# Substitutions in an antibody Fv against a DUF2949 domain-containing protein

The target was a DUF2949 domain-containing protein from unclassified Synechococcaceae.

Target sequence: MYSSGSPHLSHSDEQLYQFVEQRGLLQPQQLALALKLQRQLYGPLEMILWQLGFINSFDLAQFWDFKAGLSLSQN

Starting Fv, with heavy (HC) and light (LC) chains each numbered sequentially: VH: QVQLQQSGAELARPGASVKLSCKASGYNFTYGELQWLKQRPGQGLEWIGAILVLYNVSKFTQKFKDKATLTADKSSTTAYMQLSSLASEDSAVYYCAREYTTTDTMDYWGQGTTLTVSS VL: QAVVTQESALTTSPGETVTLTCRSSTGAVTEDNDANWVQEKPDHLFTGLIGGTNTRVPGVPARFSGSLIGDKAALIITGAQTEDEAIYFCALWYNSDTVFGGGTKLTVL

Structure prediction before any mutation:
């Protein structure tokens, strides 16, 4: 994770980042670029990854399901 | 019962712009992508780009990034493609196709809109 | 820029198994290319058959299957029927865009 001027990720984006990183679903350089551009585009991480062409629609569904599971597990 | 209904044939002059529409029904419009494609006789299918409807963000192949603009209106479940600076090579049939996130394919297609650009 | 190549035409008979192939100019086709197969019937009737290399769209007949064979993606029609006469396009994903092949005209005699 780059730290130079790093913004705080949303909780769900931070959890998605860890999920993707821990499972090696993307190269570290791809993740780093997505985080850098997220600061400019102000969208959720999966949107940025899709726009960069790093994930397909199947990955989107997986990531949306992952985030949905986070909200169901709250409290 | 998924349906993509495209707007009718268009006749345009060189240099003009046109806006094509694709009305979606029978599924959750915000869950997935809409793809746009071009077919000319003898050219096969060309992928123009896609819009991720939930976030209203788009991506394009390099050839079309300065030619096409994609938008979507969630309330009317309608996607739009605007083509600018029309030329004779833009004469083609244009399709919208759904890529639903669970199928990872362009499973349902619109009927196509024929665009003719003539001087 | 990647080029996707398909047989221009194939002929088969009802009941026969026919294999359509899809080759990438950049090298071997892999699962990462998310091979898609789309059928075009007369009057521009397009329907998706296979996505993600081998995932059949719900409602598509079981005689259609997809796989990787050698360095290519393949669409296999096991027991071809006369209504399978159509043009078949493959599309390969290259992260930033999707590239279509020229299509294979399948004739069923």
């Amino acid at each position: 994770m780059y730290s130079s001027g790093s913004p705080h990720l949303s909780h769900s984006d931070e959890q998605l980042y860890q999920f993707v990183e821990q499972r090696g679903l993307l190269q570290p350089q791809q993740l780093a670029l997505a985080l850098k551009l997220q600061r400019q585009l102000y969208g959720p991480l999966e949107m940025i990854l899709w726009q960069l062409g790093f994930i397909n629609s199947f990955d989107l569904a997986q990531f949306w399901d992952f985030k949905a599971g986070l909200s169901l597990s709250q409290n | 019962q998924v349906q993509l209904q495209q707007s009718g044939a268009e006749l345009a002059r060189p240099g003009a712009s046109v806006k094509l529409s694709c009305k979606a029904s029978g599924y959750n419009f915000t869950y997935g992508e809409l793809q746009w494609l071009k077919q000319r006789p003898g050219q096969g299918l060309e992928w123009i780009g896609a819009i991720l409807v939930l976030y209203n963000v788009s991506k394009f192949t390099q050839k079309f990034k300065d030619k096409a603009t994609l938008t979507a209106d969630k309330s009317s479940t309608t996607a739009y493609m605007q083509l600018s600076s029309l030329a004779s090579e833009d004469s083609a049939v244009y399709y919208c196709a759904r890529e639903y996130t669970t199928t990872d394919t362009m499973d349902y297609w619109g009927q196509g809109t024929t665009l003719t650009v003539s001087s | 820029q990647a080029v996707v190549t398909q047989e221009s035409a194939l002929t088969t008979s009802p009941g026969e198994t026919v294999t359509l192939t899809c080759r990438s100019s950049t090298g071997a086709v892999t699962e990462d290319n998310d091979a898609n197969w789309v059928q075009e019937k007369p009057d521009h009737l397009f329907t998706g058959l296979i996505g993600g290399t081998n995932t059949r769209v719900p409602g598509v007949p079981a005689r259609f299957s997809g796989s990787l064979i050698g360095d290519k993606a393949a669409l296999i029609i096991t027991g071809a029927q006369t209504e399978d006469e159509a043009i078949y396009f493959c599309a390969l994903w290259y992260n930033s865009d999707t590239v279509f092949g020229g299509g294979t005209k399948l004739t069923v005699l």

All structures and binding effects described here were computed, not measured.

## Isoleucine in place of HC Leu52

HC Leu52, in CDR-H2, lay against the target's Trp50, Leu60 and Trp64. With isoleucine there, the mutant was predicted to bind worse than the starting design, the first baseline. It could not be placed reliably on the target. Isoleucine branches closer to the backbone, which may have fitted poorly among these bulky side chains. Leucine stayed.

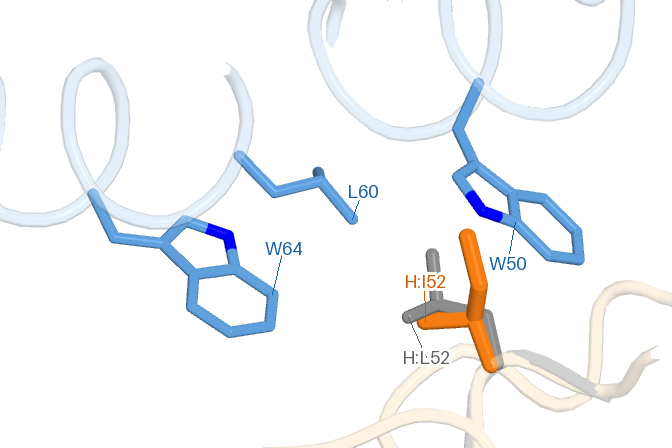
Isoleucine in place of HC Leu52, overlaid on the earlier pose near target Trp50, Leu60 and Trp64, with the old side chain gray, the new one orange and target residues blue. The close-ups each come from a single predicted structure, whose polar contacts are dashed; a bond that most other predictions lack is treated as absent in the text.

## Arginine in place of HC Tyr31

HC Tyr31, in CDR-H1, rested on target Trp64. Computed binding went up with arginine, and this mutant became the baseline. Arginine kept the Trp64 contact and added a salt bridge to target Asp65, while HC Tyr55 gained packing against target Glu46. The likely advantage was a long side chain that could both cover the indole and reach the neighbouring acid.

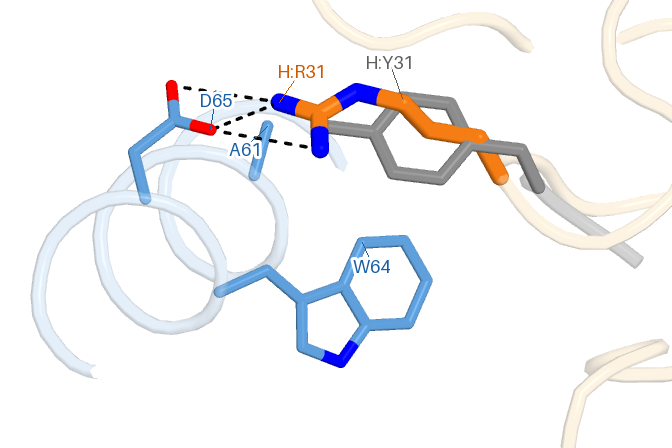
Arginine in place of HC Tyr31, with target Ala61, Trp64 and Asp65.

## Histidine in place of HC Arg31, tyrosine in place of HC Asp104

HC Arg31 engaged target Trp64 and Asp65, while HC Asp104, in CDR-H3, hydrogen-bonded to target Asn56 and Ser57. The double mutant came out behind in the prediction and was dropped. Histidine still touched Trp64 but made no salt bridge, and tyrosine traded the hydrogen bonds for contact with target Phe58. Shorter and mostly uncharged, histidine was plausibly a poor partner for Asp65, though neither substitution was tested alone.

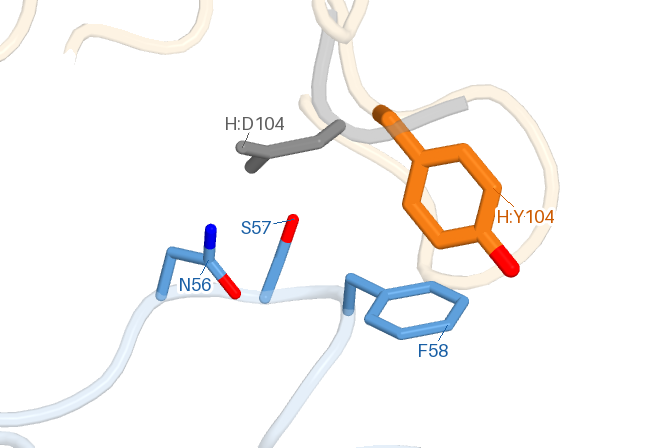
Tyrosine in place of HC Asp104, with target Asn56, Ser57 and Phe58.

## Phenylalanine in place of HC Tyr55, isoleucine in place of HC Val57

In CDR-H2, HC Tyr55 contacted target Pro44, Glu46 and Met47 and hydrogen-bonded to Glu46 and Trp64. HC Val57 sat against target Met47, Trp50 and Gln51. The predicted effect of replacing both was strongly negative, so the baseline stood. No dependable complex emerged. Losing the tyrosine hydroxyl, crowding by the larger isoleucine, or both could have been responsible.

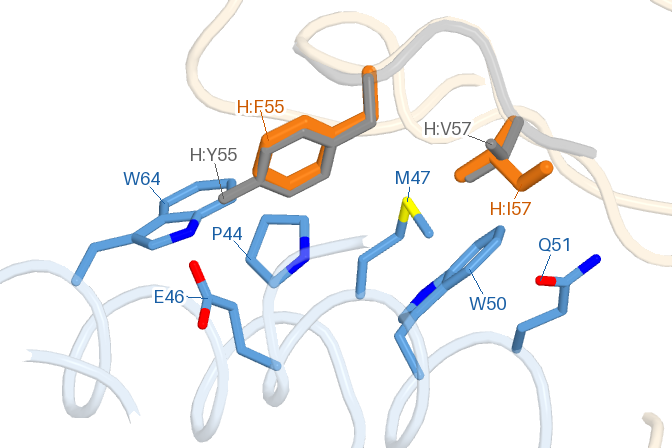
Phenylalanine and isoleucine in place of HC Tyr55 and Val57, with target Pro44, Glu46, Met47, Trp50, Gln51 and Trp64.

## Arginine in place of HC Leu54, valine in place of HC Asp104

HC Leu54, in CDR-H2, touched target Trp64, and HC Asp104 still bonded to target Asn56 and Ser57. This mutant was predicted to bind better, and both substitutions were carried forward. Arginine remained against Trp64, valine met target Phe58, and HC Tyr55 gained packing against Trp64.

Arginine's positive charge may have suited the aromatic ring, and valine offered Phe58 a compact nonpolar neighbour. Their shares could not be separated, but the aspartate's hydrogen bonds were evidently dispensable.

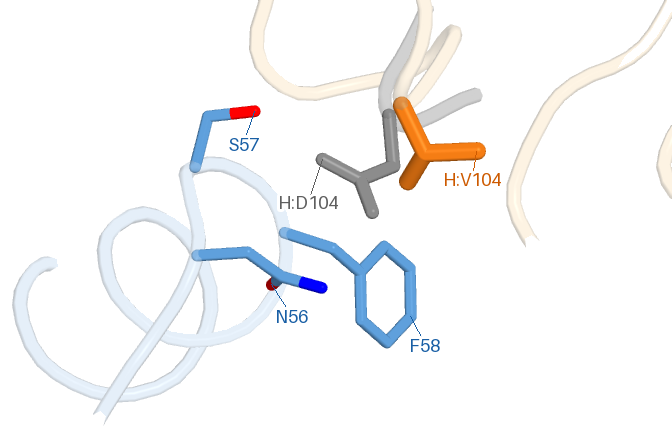
Valine in place of HC Asp104, with target Asn56, Ser57 and Phe58.

## Leucine in place of HC Tyr55, methionine in place of LC Asp34

HC Tyr55 lay among target Pro44, Glu46, Met47 and Trp64, hydrogen-bonding to Glu46 and Trp64. LC Asp34, in CDR-L1, only grazed target Asn56. Computed binding went down sharply, and neither substitution was kept. The mutant's position on the target was uncertain. Leucine, lacking both ring and hydroxyl, was the likelier cause, although methionine could have contributed.

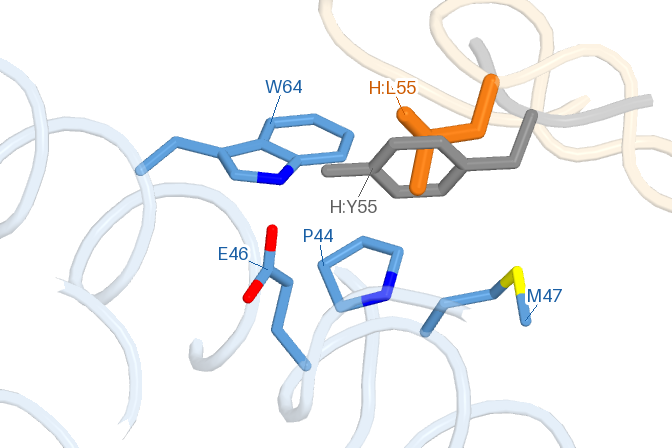
Leucine in place of HC Tyr55, with target Pro44, Glu46, Met47 and Trp64.

## Proline in place of HC Thr101

HC Thr101, in CDR-H3, sat against target Ser57 and Ala61. The proline mutant came out ahead in the prediction and became the baseline. It touched the same two residues, so the contacts did not explain the gain. An effect on the loop's shape was possible, but remained a guess.

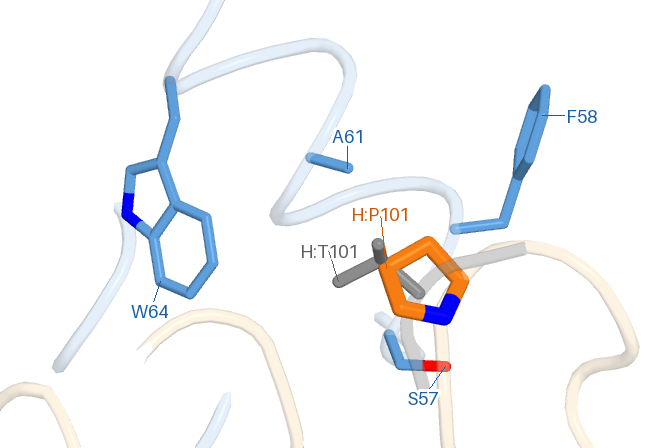
Proline in place of HC Thr101, with target Ser57, Phe58, Ala61 and Trp64.

## Alanine in place of HC Ser58

HC Ser58, in CDR-H2, made only glancing contact with target Trp50 and Gln51. Alanine left computed binding essentially unchanged, and serine was retained. The new side chain was just as peripheral, suggesting that the hydroxyl had contributed little.

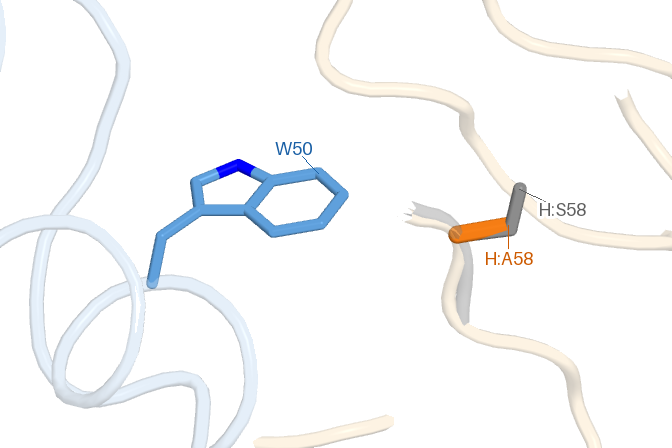
Alanine in place of HC Ser58, with target Trp50.

## Valine in place of HC Leu52, arginine in place of HC Tyr100

HC Leu52 touched target Trp50, Leu60 and Trp64, while HC Tyr100, in CDR-H3, hydrogen-bonded through its backbone to target Ser57. The predicted effect was negative, and the pair was discarded.

Valine kept leucine's partners and added target Met47, but arginine only brushed Ser57. LC Asp34 and Asn95 gained hydrogen bonds to target Asn56 and the Gly53 backbone, respectively. Meanwhile, HC Glu33 lost its bond to Trp50, and HC Tyr55 lost its bonds to target Glu46 and Trp64. The Fv may have shifted at the expense of more valuable interactions. Valine shares isoleucine's early branching, but arginine could also have been the cause.

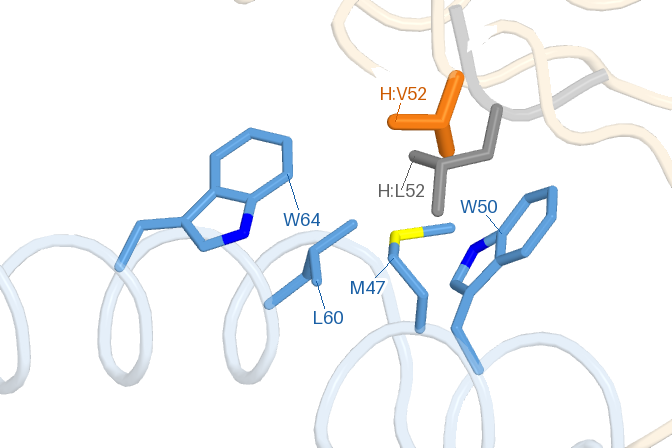
Valine in place of HC Leu52, with target Met47, Trp50, Leu60 and Trp64.

## Lysine in place of HC Arg54, aspartate in place of HC Glu99

HC Arg54 rested on target Trp64, and HC Glu99, in CDR-H3, both pressed against and hydrogen-bonded to target Ser57. Although both charges were preserved, the mutant was predicted to bind worse and was set aside. Lysine still met Trp64, while aspartate kept only the hydrogen bond. HC Val104 lost target Asn56 and Phe58, and LC Trp93 lost target Gly53. The shorter acid may have pulled CDR-H3 out of position, though lysine's part was unresolved.

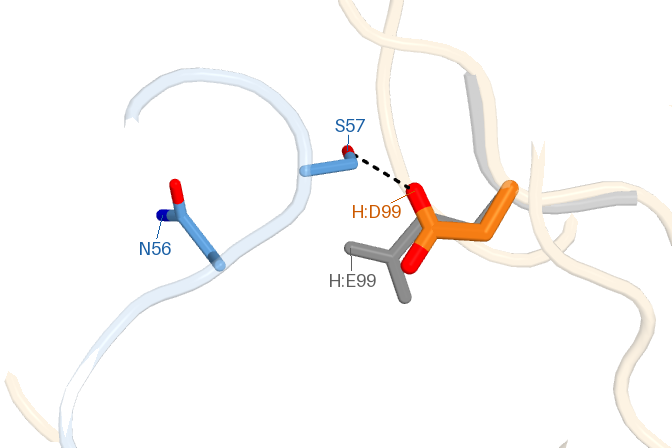
Aspartate in place of HC Glu99, with target Asn56 and Ser57.

## Glutamate in place of HC Pro101

HC Pro101 contacted target Ser57 and Ala61. With glutamate, the mutant came out about level in the prediction, so proline stayed. Glutamate touched only Ala61, which suggested that neither the proline ring nor its Ser57 contact was essential.

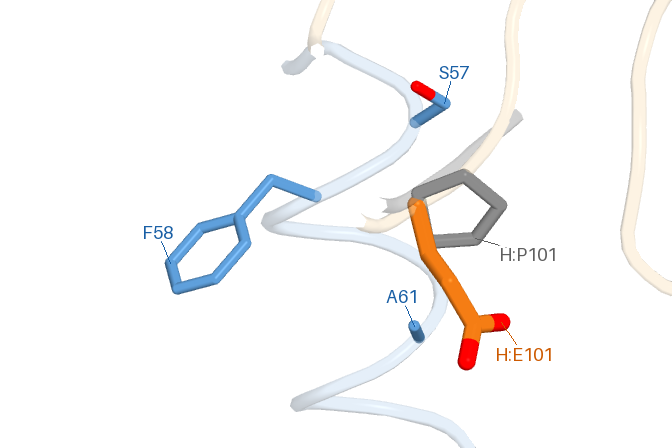
Glutamate in place of HC Pro101, with target Ser57, Phe58 and Ala61.

## Phenylalanine in place of HC Tyr55

HC Tyr55 contacted target Pro44, Glu46, Met47 and Trp64, with hydrogen bonds to Glu46 and Trp64. Phenylalanine alone sent computed binding far down and was rejected. Its ring kept the same neighbours, but both hydrogen bonds vanished, and HC Arg31 no longer lay against Trp64. Since only the hydroxyl had been removed, its bonds probably anchored this part of the interface. That loss could also have accounted for the earlier double mutants at this position.

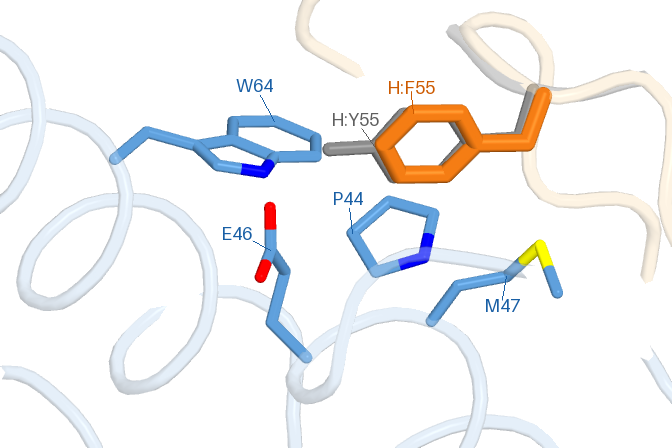
Phenylalanine in place of HC Tyr55, with target Pro44, Glu46, Met47 and Trp64.

## Tryptophan in place of HC Tyr55

The same tyrosine, bonded to target Glu46 and Trp64, was next exchanged for a larger aromatic. The mutant was predicted to bind much worse, leaving the baseline intact. Tryptophan kept the packing but made neither hydrogen bond. HC Arg31 lost Trp64 and HC Pro101 lost target Ser57, although LC Asp34 gained a bond to target Asn56. The indole NH apparently could not stand in for a hydroxyl, which can both donate and accept.

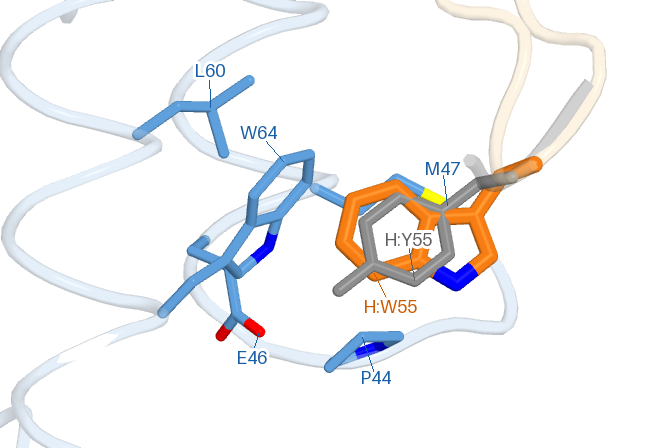
Tryptophan in place of HC Tyr55, with target Pro44, Glu46, Met47, Leu60 and Trp64.

## Threonine in place of HC Ala50, proline in place of LC Ser96

HC Ala50, in CDR-H2, touched target Trp50, whereas LC Ser96, in CDR-L3, had no lasting contact with the target. The predicted effect was positive, and both substitutions entered the baseline.

Threonine stayed against Trp50, and proline made no steady contact either. Its neighbour LC Asn95, however, gained contact with target Gly53 and a hydrogen bond to the backbone of target Leu52. Threonine may have filled the space beside Trp50 more fully, and proline may have oriented CDR-L3, but neither was isolated.

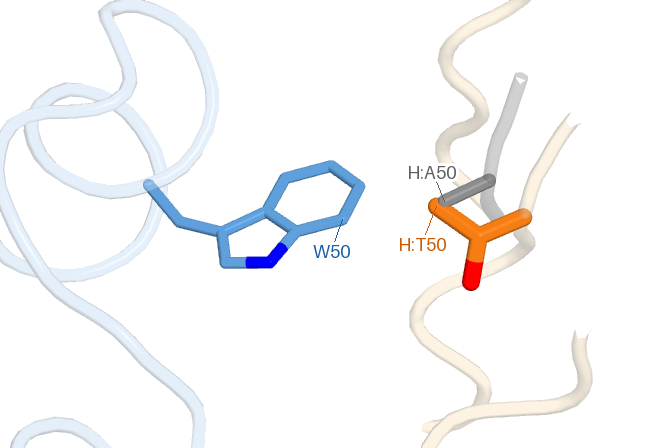
Threonine in place of HC Ala50, with target Trp50.

## Leucine in place of HC Pro101

HC Pro101 still lay against target Ser57 and Ala61. The leucine mutant came out far behind in the prediction and was not kept. It touched only Ala61, but so had the tolerated glutamate on the previous baseline, so the contacts did not explain the drop. Leucine's branched bulk may have been harder to accommodate than a compact ring or a flexible polar chain.

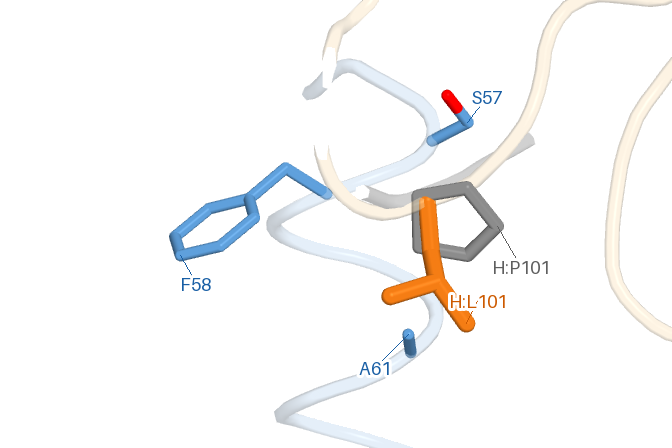
Leucine in place of HC Pro101, with target Ser57, Phe58 and Ala61.

## Lysine in place of HC Arg31, tyrosine in place of HC Arg54

HC Arg31 contacted target Ala61 and Trp64 and formed the salt bridge to Asp65, while HC Arg54 also leaned on Trp64. Computed binding went down steeply, and both arginines were retained. The mutant gave no trustworthy binding geometry. Lysine lacks arginine's flat guanidinium group, and tyrosine might have crowded Trp64, but either could have been responsible.

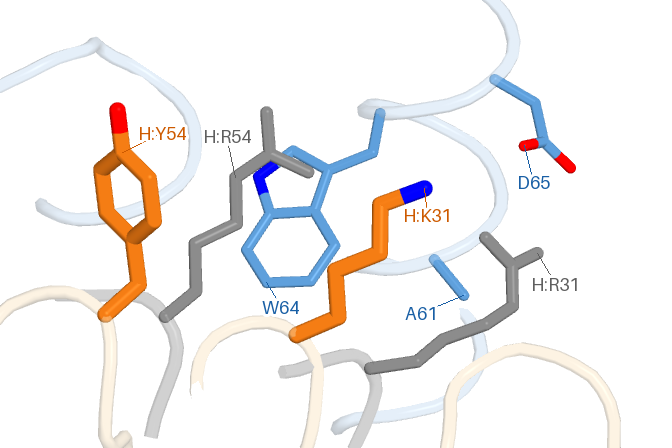
Lysine and tyrosine in place of HC Arg31 and Arg54, with target Ala61, Trp64 and Asp65.

## The final design and the target's preferences

The best design carried HC Arg31, Thr50, Arg54, Pro101 and Val104, plus LC Pro96. It was predicted to bind far better than the start, with a confidently modelled interface.

Final sequence: VH: QVQLQQSGAELARPGASVKLSCKASGYNFTRGELQWLKQRPGQGLEWIGTILVRYNVSKFTQKFKDKATLTADKSSTTAYMQLSSLASEDSAVYYCAREYPTTVTMDYWGQGTTLTVSS VL: QAVVTQESALTTSPGETVTLTCRSSTGAVTEDNDANWVQEKPDHLFTGLIGGTNTRVPGVPARFSGSLIGDKAALIITGAQTEDEAIYFCALWYNPDTVFGGGTKLTVL

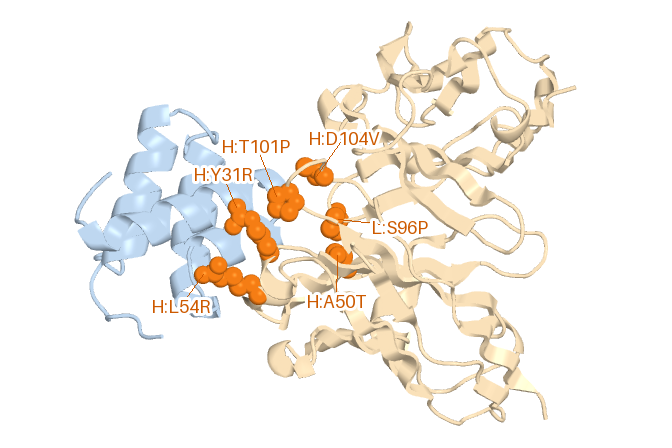
The final complex, with the target pale blue, the binder pale orange and side chains that differ from the start as orange spheres.

The predictions favored a mainly heavy-chain interface around the target's helical Trp50 and Trp64. The clearest requirement was tyrosine at HC 55, bonding to target Glu46 and Trp64. They also favored leucine at HC 52, touching both tryptophans, and arginine at HC 31, spanning Trp64 and Asp65. HC Glu33, Thr50, Val57 and Lys59 surrounded Trp50.

Along target Asn56 to Ala61, the preferred CDR-H3 had glutamate at 99, proline at 101 (glutamate did about as well) and a small nonpolar valine at 104. LC Trp93 and Asn95 met target Gly53, with Asn95 also bonding to the target's Leu52 backbone. Support for HC Thr50, Arg54, Glu99 and Val104 and for LC Pro96 came only from paired substitutions.

The predictions argued against replacing HC Tyr55, putting a beta-branched residue at HC 52, giving up the Asp65 salt bridge or placing leucine at HC 101. Similar chemistry was no safeguard: the mutants that fared best in the predictions kept the core hydrogen bonds and adjusted the residues around them.